Student: The target is Regulator of G-protein signaling 1-like, from Octopus: MANPKSWGQSFEFLIRSEDGVKLFKQYLKSQFCDENLDFWLAVENFRDNVDDDELAKQAGIIVKTYVSKKATRAVNLKAPNRERTVKAVEANAHRNVFDDAQKEIYDFMQRDPYVRFLKSEQYANACA
The starting antibody Fv, heavy then light chain: VH: EVQLVQSGPELKKPGASVKVSCKASGYDFTDDFINWVRQAPGQGLEWMGWIYVLISKPTYADDFKGRFVFSLDTSVSTAYLQISSLKAEDTAVYYCERVIPGVNWGQGTLVTVSS VL: DIQVTQSPSSLSASVGDRVTITCITSTDIGNYLNWYQQKPGKVPKLLISGADELQPGVPSRFSGSGSGTDFTLTISSLQPEDVATYYCLQLYSVPETFGQGTKVEIK

Predicted structure:
């Protein structure tokens, strides 16, 4: 039986749970701010599952969608990290190129929407 | 400073009831869970279950469904464990534990059940 | 229910020794394993969350590793104040399950 209580004990437990991520995404969608989670998940997939010969293409998609100033679903990255990430992708889209950006977005979610999620009806219903 | 202060030791006879209190301070009691953990003398830790404070919803391990009842009085930020029809094997230290955002333990309450 | 088998049940070691305690779970629990320390006559204390995350104020000689079904708590250089019983807890699913504990003593 799933243990949604554990998702409240640490953000790591929430974001490493398939069911936890689904619920968190539903919450974020209801708040019109799920781009940070989608970016974080995209970087997980990029690091772990993208073949070496696809890295440049997939990194470009991630930058266009989430990271650049003109991204269609821009995430809450601060300007220095955004600029470093864009430049690093242009220079060499290696497997770890998004790790610093991903960490900043992880920390943002942990301190802001995660705290609000723990007070949400969605989380309370999952723990009922 | 976060504190969980439990009620004092209890000496009871078989068949009696006991109610252990766990008074919380230093955080928002309503946004959290209270775990209950048992430790019989000389034995290991045993998970009993928790109560979700926000909605007053208990969850019990199978061995603790029945005679064991978790409850709350949010007006005094206190969780309770009530044990009815006490048996000698209920002799143990009972701990309350706060879960979110950090982990804090009460000091434990020794319940002794003896003829 | 997920079974958690902790080993050894007890050990005795000298100050400065490397100590290793293991927990094995009956099913894959990812990283949903916590480690607790209970010194004699004291309440339990969380040392490590999520298999490997050292809690604030815990000495760096403590470390955790593993994922899935096999988990390890290591004390790199045993100190006299580390005399305690150590417990792992799986919190992946309900019911949550403690290991039976490992008593650590100084020779």
């Amino acid at each position: 039986m799933a243990n949604p209580k554990s998702w409240g004990q640490s953000f790591e437990f929430l974001i490493r749970s398939e069911d936890g991520v689904k619920l968190f995404k539903q919450y974020l969608k209801s708040q019109f701010c799920d781009e940070n989670l989608d970016f974080w998940l995209a970087v997980e997939n990029f690091r772990d599952n993208v073949d070496d010969d696809e890295l440049a293409k997939q990194a470009g998609i991630i930058v266009k969608t989430y990271v650049s100033k003109k991204a269609t679903r821009a995430v809450n990255l601060k300007a220095p990290n955004r600029e470093r990430t864009v430049k690093a992708v242009e220079a060499n889209a290696h497997r770890n190129v998004f790790d610093d950006a991903q960490k900043e977005i992880y920390d943002f979610m942990q301190r802001d929407p995660y705290v609000r999620f723990l007070k949400s009806e969605q989380y309370a219903n999952a723990c009922a | 400073e976060v504190q969980l202060v439990q009620s004092g030791p209890e000496l009871k006879k078989p068949g009696a009831s006991v109610k252990v209190s766990c008074k919380a301070s230093g955080y928002d009691f309503t946004d959290d869970f209270i775990n209950w953990v048992r430790q019989a003398p000389g034995q290991g830790l045993e998970w009993m279950g928790w109560i979700y404070v926000l909605i007053s919803k208990p969850t019990y391990a199978d061995d603790f469904k029945g005679r064991f009842v978790f409850s709350l009085d949010t007006s005094v930020s206190t969780a309770y464990l009530q044990i009815s029809s006490l048996k000698a094997e209920d002799t143990a230290v009972y701990y309350c534990e706060r879960v979110i955002p950090g982990v804090n333990w009460g000091q434990g309450t020794l319940v002794t059940v003896s003829s | 229910d997920i079974q958690v088998t902790q080993s050894p049940s007890s050990l005795s070691a000298s100050v400065g020794d490397r100590v290793t305690i293991t927990c094995i779970t009956s099913t894959d629990i990812g990283n949903y394993l916590n480690w607790y320390q209970q010194k004699p006559g004291k309440v339990p204390k969380l040392l490590i969350s999520g298999a490997d995350e050292l809690q604030p104020g815990v000495p760096s000689r403590f470390s955790g590793s593993g994922s899935g079904t096999d988990f390890t708590l290591t004390i790199s250089s045993l100190q006299p104040e580390d005399v305690a019983t150590y417990y792992c807890l799986q919190l992946y699913s309900v019911p949550e399950t403690f290991g039976q504990g490992t008593k650590v003593e100084i020779k």

Tutor: Every structure and every outcome here is computed; what we discuss are predicted shifts in binding, and none has been measured.

Student: Counting sequentially along each chain, the first round pairs heavy L54A with light Y32E. Heavy L54, in CDR-H2, only grazes the target's A124. Light Y32, in CDR-L1, lies against the target's S6 and F13, and its side chain hydrogen-bonds the backbone of F13. What happens?

Tutor: The pair is predicted to be harmless, ranking about level with the start, which remains the incumbent. Heavy A54 has no steady contact. Light E32 hydrogen-bonds S6 and still lies against F13, perhaps because glutamate is also polar and fairly long. Neither replacement can be judged alone.

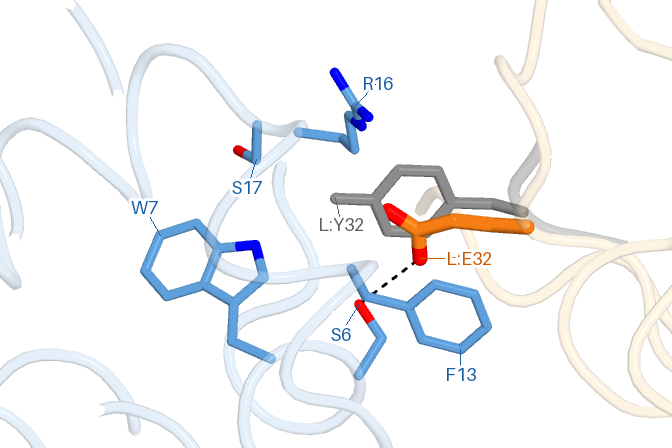
Light Y32E near target residues S6, W7, F13, R16 and S17, with the old side chain gray, the new one orange and the target blue. Throughout, dashed lines are the polar contacts of just the one model drawn; a bond that most other predictions lack is treated as absent in the text.

Student: Next, heavy V99H/light Y32L. Heavy V99, in CDR-H3, rests on the target's Q9, and light Y32 has the contacts you just described. Does leucine do the tyrosine's job?

Tutor: Computed binding goes down sharply, so neither replacement is kept. The model doesn't place this variant reliably, so there are no new contacts to read. Leucine can't hydrogen-bond through its side chain as tyrosine does, which may contribute, but the histidine could be equally to blame.

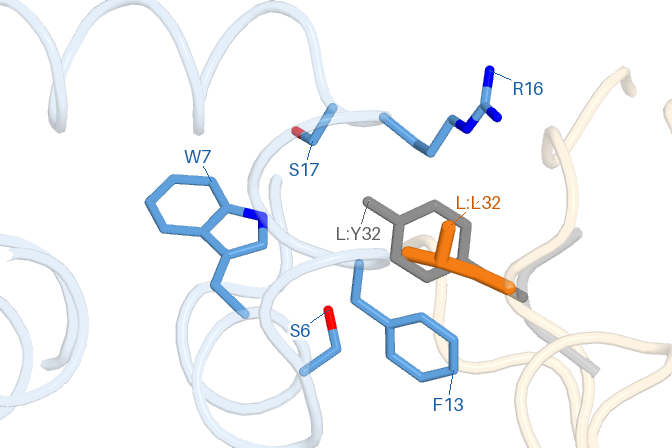
Light Y32L near target residues S6, W7, F13, R16 and S17.

Student: Heavy L54R comes alone. The leucine it replaces only skims A124. What does a long, charged side chain do there?

Tutor: It ranks better, and the design carrying heavy R54 becomes the incumbent. The arginine side chain hydrogen-bonds the backbone of the target's K119 and S120, forms a salt bridge with E121 and rests on A124. Its positive charge probably suits the negative E121. On the light chain, Y32 adds a hydrogen bond to W7, while V94 loses its contacts with M1 and N3 and Y92 gains a backbone bond to N3.

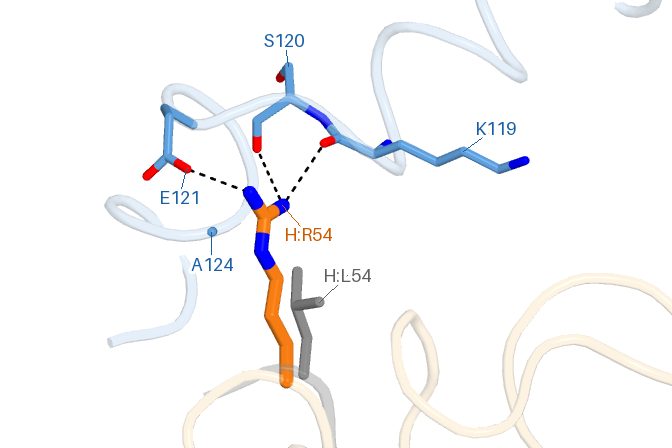
Heavy L54R near target residues K119, S120, E121 and A124.

Student: On that incumbent, heavy Y52F removes one hydroxyl. Y52, also in CDR-H2, sits against the target's A124 and C127. Is the hydroxyl needed?

Tutor: Apparently not: the replacement is expected to leave affinity about where it was, and the incumbent keeps its tyrosine. F52 touches the same A124 and C127, so the aromatic ring probably matters more than the hydroxyl. Nearby, heavy R54 swaps its salt bridge with E121 for contact with K119 and a bond to the backbone of L118, with no clear cost in the ranking.

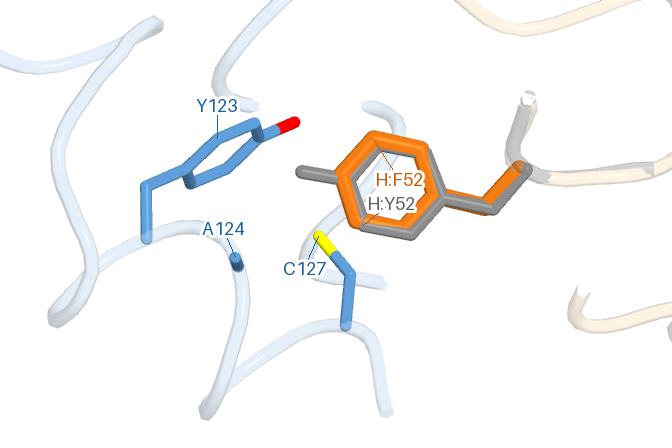
Heavy Y52F near target residues Y123, A124 and C127.

Student: Then heavy D31R, in CDR-H1. D31 leans on the target's K119. Does reversing the charge matter?

Tutor: It makes little predicted difference, and D31 stays. R31 still leans on K119 and adds a side-chain hydrogen bond to that residue's backbone. One plausible reading is that the new bond is offset by placing two positive side chains side by side.

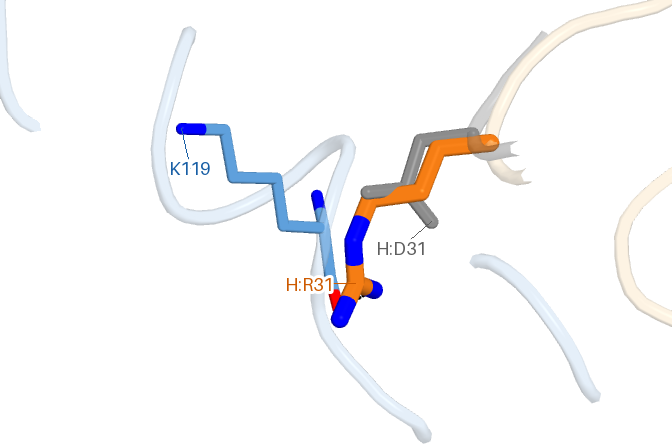
Heavy D31R near target residue K119.

Student: The next round joins heavy F33W to light E96S. Heavy F33, in CDR-H1, nestles against the target's K5, Y123 and C127. Light E96, in CDR-L3, hydrogen-bonds N3 and forms a salt bridge with K5. How does the pair fare?

Tutor: It is predicted to be very harmful, and the incumbent is unchanged. Again the variant has no trustworthy placement, so the contacts can't explain the drop. Serine has no charge to offer K5, which is one likely loss, but the larger tryptophan may matter too, and the round can't separate them.

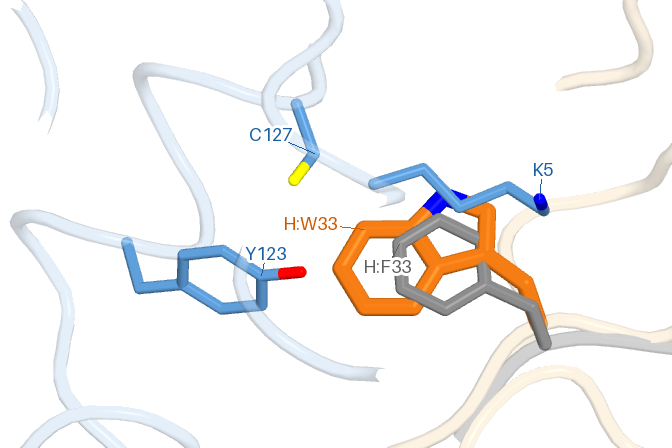
Heavy F33W laid onto the earlier design's pose, near target residues K5, Y123 and C127.

Student: Heavy F33Y/N35R keeps an aromatic ring at 33. F33 has the contacts just listed, and N35, also in CDR-H1, only brushes K5. Is this gentler?

Tutor: No, it ranks far worse, and both replacements are dropped. Neither new residue is placed with confidence. Arginine would put a second positive charge near K5, a plausible problem, though the tyrosine can't be cleared or blamed on this evidence.

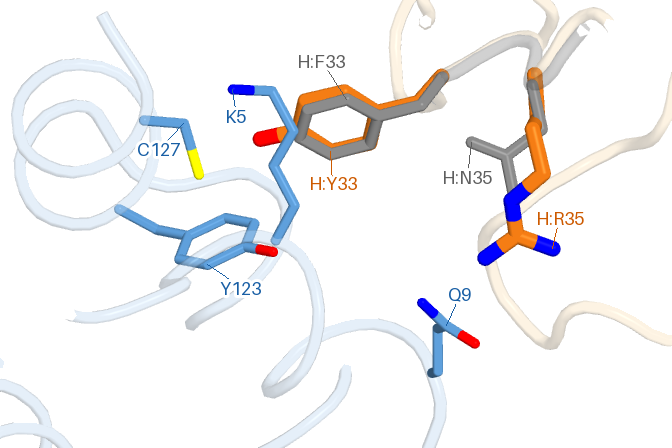
Heavy F33Y and N35R near target residues K5, Q9, Y123 and C127.

Student: Light G50L, in CDR-L2, is a single replacement. The glycine just touches the target's F13. Could leucine make more of that spot?

Tutor: It does gain contact, yet it is expected to reduce affinity greatly, so G50 remains. L50 lies against E12 and F13, and light S49 also meets F13. Meanwhile, heavy R54 loses its salt bridge with E121 and its contact with A124, and light Y32 loses its bond to W7. Perhaps the added bulk is poorly accommodated here; the contacts alone don't account for so large a drop.

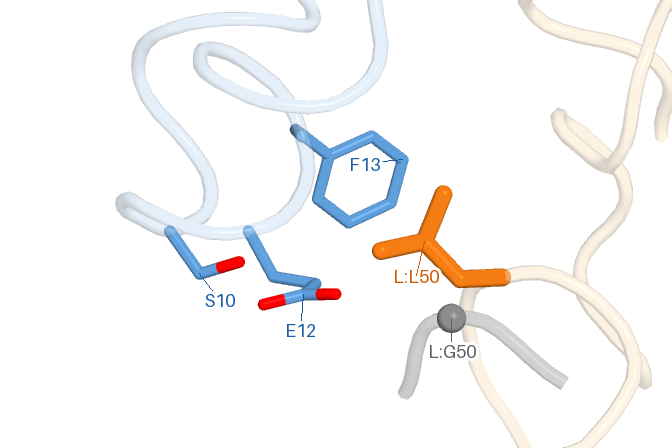
Light G50L near target residues S10, E12 and F13.

Student: Now light Y32D, on its own. In the incumbent, Y32 rests on S6 and F13 and its side chain hydrogen-bonds both W7 and the backbone of F13. Can a small acid stand in?

Tutor: Computed binding goes down, so the tyrosine stays. D32 keeps only the contact with F13. Light N34 and S49 each gain a hydrogen bond to Q9, but that doesn't rescue the ranking. Aspartate is probably too small to replace tyrosine's contacts. The longer glutamate came out about even earlier, but alongside heavy L54A and in a different incumbent.

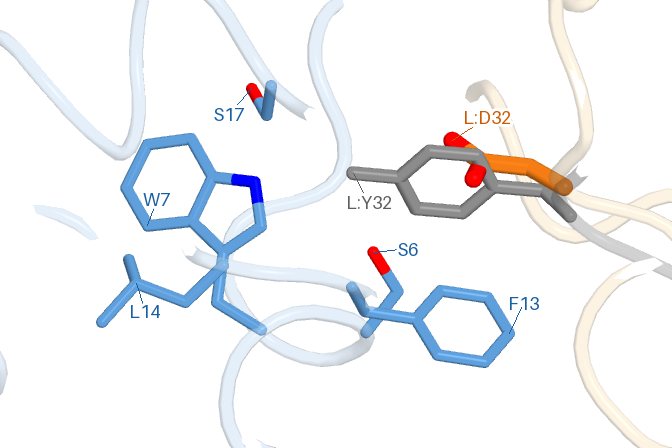
Light Y32D near target residues S6, W7, F13, L14 and S17.

Student: Light N34M/E53Q comes next. N34, in CDR-L1, grazes Q9 and F13, and E53, in CDR-L2, grazes S10. Do such light contacts matter?

Tutor: Together the replacements look harmless, ranking about level, and the incumbent continues without them. M34 now rests properly on F13, as a nonpolar side chain might, while Q53 still makes only passing contact, with S10, E12 and Y106. Why the firmer contact with F13 brings no gain isn't clear.

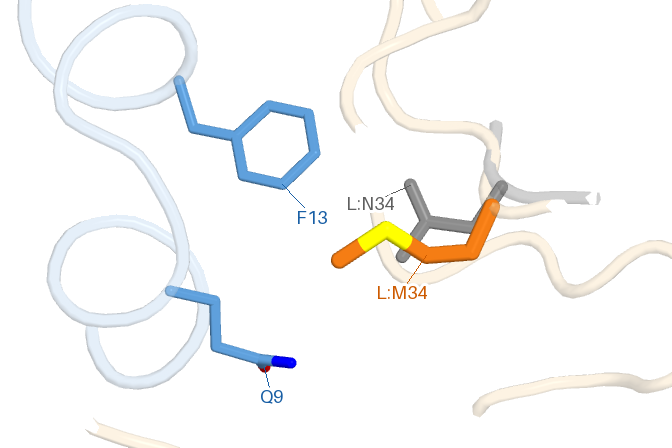
Light N34M near target residues Q9 and F13.

Student: Light G50D returns to the glycine beside F13, this time with a small, polar side chain. Does that go differently from leucine?

Tutor: It also ranks far worse, and G50 is retained. D50 hydrogen-bonds S10 and rests on F13, so here too new contacts accompany a large predicted loss. Leucine and aspartate differ in polarity but are both bigger than glycine, so size is the likelier common problem.

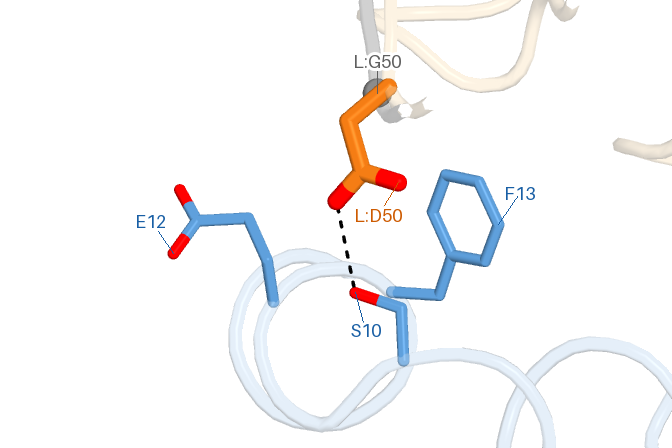
Light G50D near target residues S10, E12 and F13.

Student: Heavy D31E/Y52W lengthens one side chain and enlarges another. D31 leans on K119; Y52 covers A124 and C127. What follows?

Tutor: A steep predicted loss, and neither is adopted. E31 only skims K119, and W52 keeps A124 but loses C127. Tryptophan may be too large for a place where phenylalanine did about as well as tyrosine, but the glutamate came with it, so the blame can't be assigned.

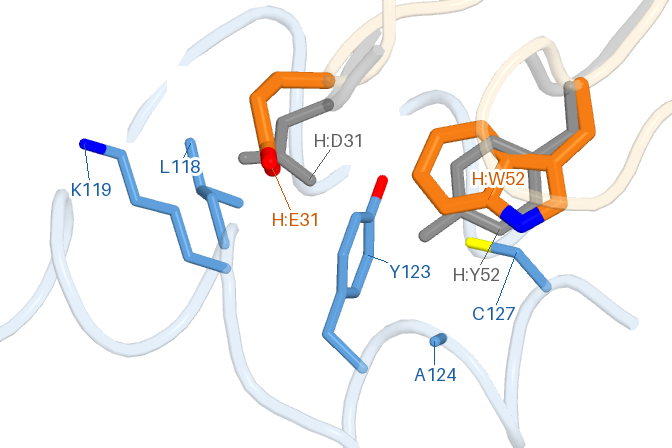
Heavy Y52W and D31E near target residues L118, K119, Y123, A124 and C127.

Student: Heavy D31N/light N31I touches position 31 in both chains. Heavy D31 leans on K119, and light N31, in CDR-L1, grazes E12, F13 and R16. Does either chain benefit?

Tutor: The pair is predicted to be helpful, and both replacements enter the incumbent. Heavy N31 still rests on K119, while light I31 settles against F13 and R16. A nonpolar isoleucine plausibly suits the aromatic F13, but the two weren't tried separately, so the credit is shared. Elsewhere, light Y32 reaches A2 but loses its bond to W7, and heavy R54 loses its bond to the backbone of S120.

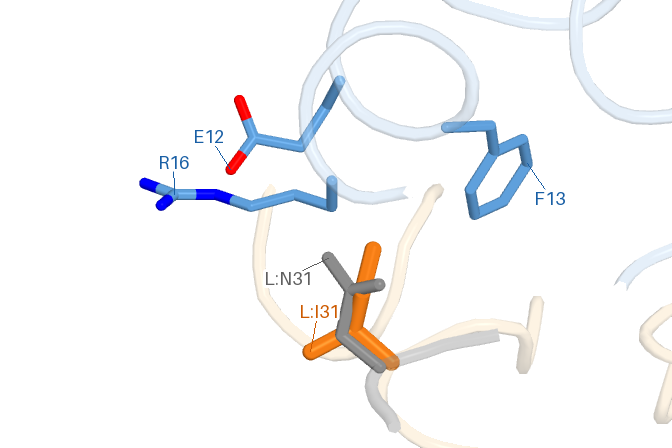
Light N31I near target residues E12, F13 and R16.

Student: On this new incumbent, heavy Y52V/light Y32L removes two tyrosines. Y52 sits on A124 and C127; Y32 rests on A2, S6 and F13 and hydrogen-bonds the backbone of F13. How much is lost?

Tutor: A great deal: the pair ranks far worse, and both tyrosines stay. V52 still meets A124 and C127, but L32 keeps only F13. Heavy N35 also loses a hydrogen bond to K5, and heavy K57 its bond to the backbone of A128. The missing polar group at light 32 is a reasonable suspect, though not an isolated one.

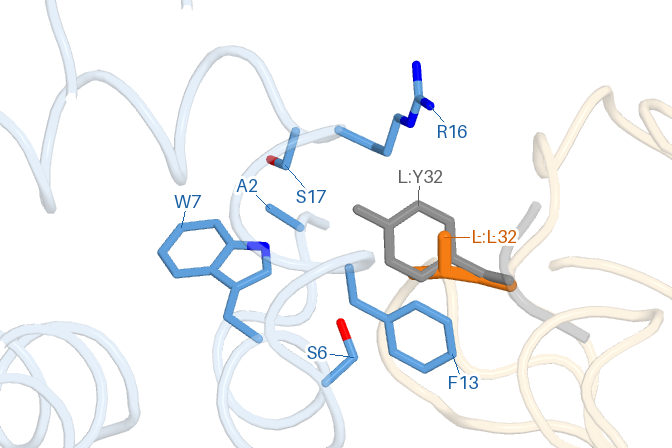
Light Y32L near target residues A2, S6, W7, F13, R16 and S17.

Student: Heavy F33I tests that phenylalanine alone. F33 covers K5, Y123 and C127. Is an aromatic ring essential?

Tutor: Not according to this round, which ranks about even; the incumbent keeps F33. I33 touches only K5, but heavy R54 regains its bond to the backbone of S120, and light Y32 bonds the backbone of S17. Isoleucine is still nonpolar and fairly large, which may be enough when other contacts compensate.

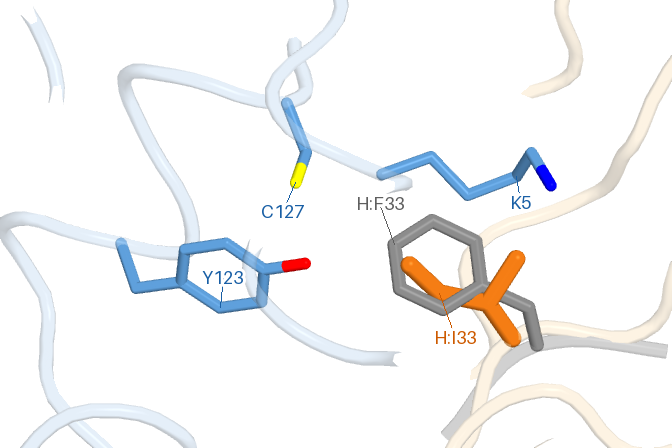
Heavy F33I near target residues K5, Y123 and C127.

Student: And heavy F33G, which leaves no side chain over K5, Y123 and C127?

Tutor: It is predicted to be harmful, so F33 holds its place. G33 makes no steady contact. Heavy W50 moves onto C127, but that doesn't make up the difference. The simplest inference is that this spot needs some nonpolar bulk, which isoleucine supplies and glycine cannot.

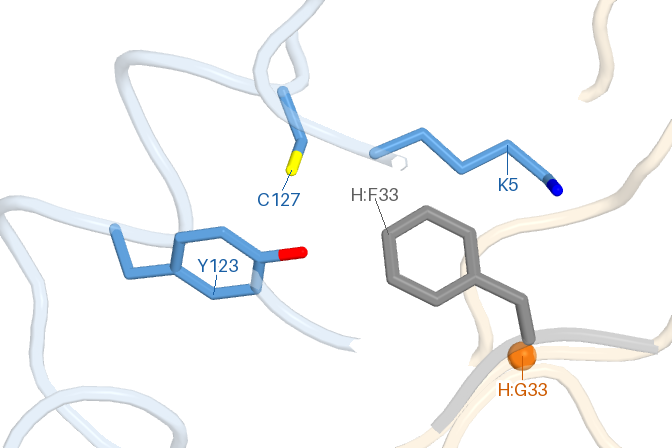
Heavy F33G near target residues K5, Y123 and C127.

Student: Heavy P101L is in CDR-H3. The proline has no steady contact with the target. Can a residue that does nothing there be improved?

Tutor: Yes, it is expected to enhance affinity, and L101 joins the incumbent. It lies against Y114, V115 and L118, and its backbone bonds with that of G8. Leucine's nonpolar side chain probably suits V115 and L118. Heavy N31 also gains a bond to the backbone of L118, although heavy N35 loses its bond to K5.

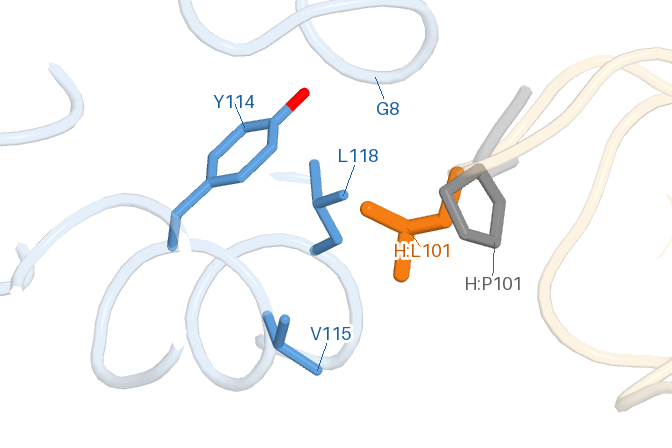
Heavy P101L near target residues G8, Y114, V115 and L118.

Student: Which design is best overall?

Tutor: That last incumbent, which carries heavy D31N, L54R and P101L with light N31I. It ranks far better than the start, and its interface is modelled with confidence.
Final design, heavy then light chain: VH: EVQLVQSGPELKKPGASVKVSCKASGYDFTNDFINWVRQAPGQGLEWMGWIYVRISKPTYADDFKGRFVFSLDTSVSTAYLQISSLKAEDTAVYYCERVILGVNWGQGTLVTVSS VL: DIQVTQSPSSLSASVGDRVTITCITSTDIGIYLNWYQQKPGKVPKLLISGADELQPGVPSRFSGSGSGTDFTLTISSLQPEDVATYYCLQLYSVPETFGQGTKVEIK

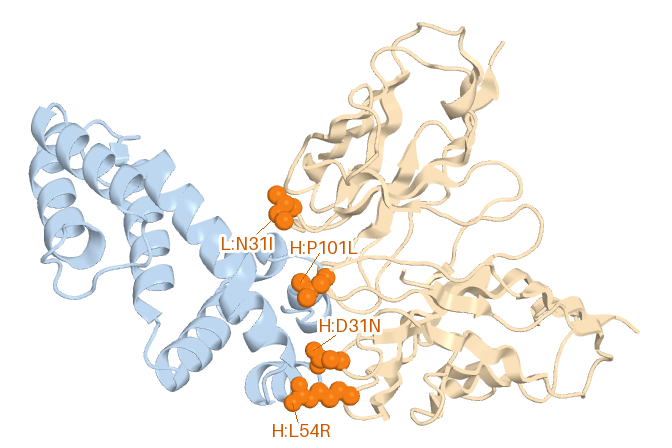
The whole final complex, with the target pale blue, the binder pale orange and the side chains that differ from the start shown as orange spheres.

Student: So what does this target want from a binder?

Tutor: On the heavy chain, the predictions favor arginine at 54, reaching the backbone of K119 and S120; its salt bridge with E121 comes and goes. They favor leucine at 101, against Y114, V115 and L118. Position 33 wants nonpolar bulk over K5: phenylalanine or isoleucine, not glycine. Position 52 accepts tyrosine or phenylalanine over A124 and C127.

On the light chain, they favor tyrosine at 32, which combines contact with S6 and F13 with hydrogen bonding; aspartate alone is worse. Position 50 should stay glycine, since both larger residues tried there are strongly unfavorable. Keeping E96 opposite K5 is sensible, though its replacement was tested only in a pair.

Some lessons stay tentative. Asparagine at heavy 31 and isoleucine at light 31 are supported only together. Tryptophan or valine at heavy 52, tryptophan or tyrosine at heavy 33, leucine at light 32, histidine at heavy 99 and arginine at heavy 35 all appear in pairs that rank far worse, so they are best avoided until tested singly. And a new contact is no guarantee of gain, as light position 50 shows twice.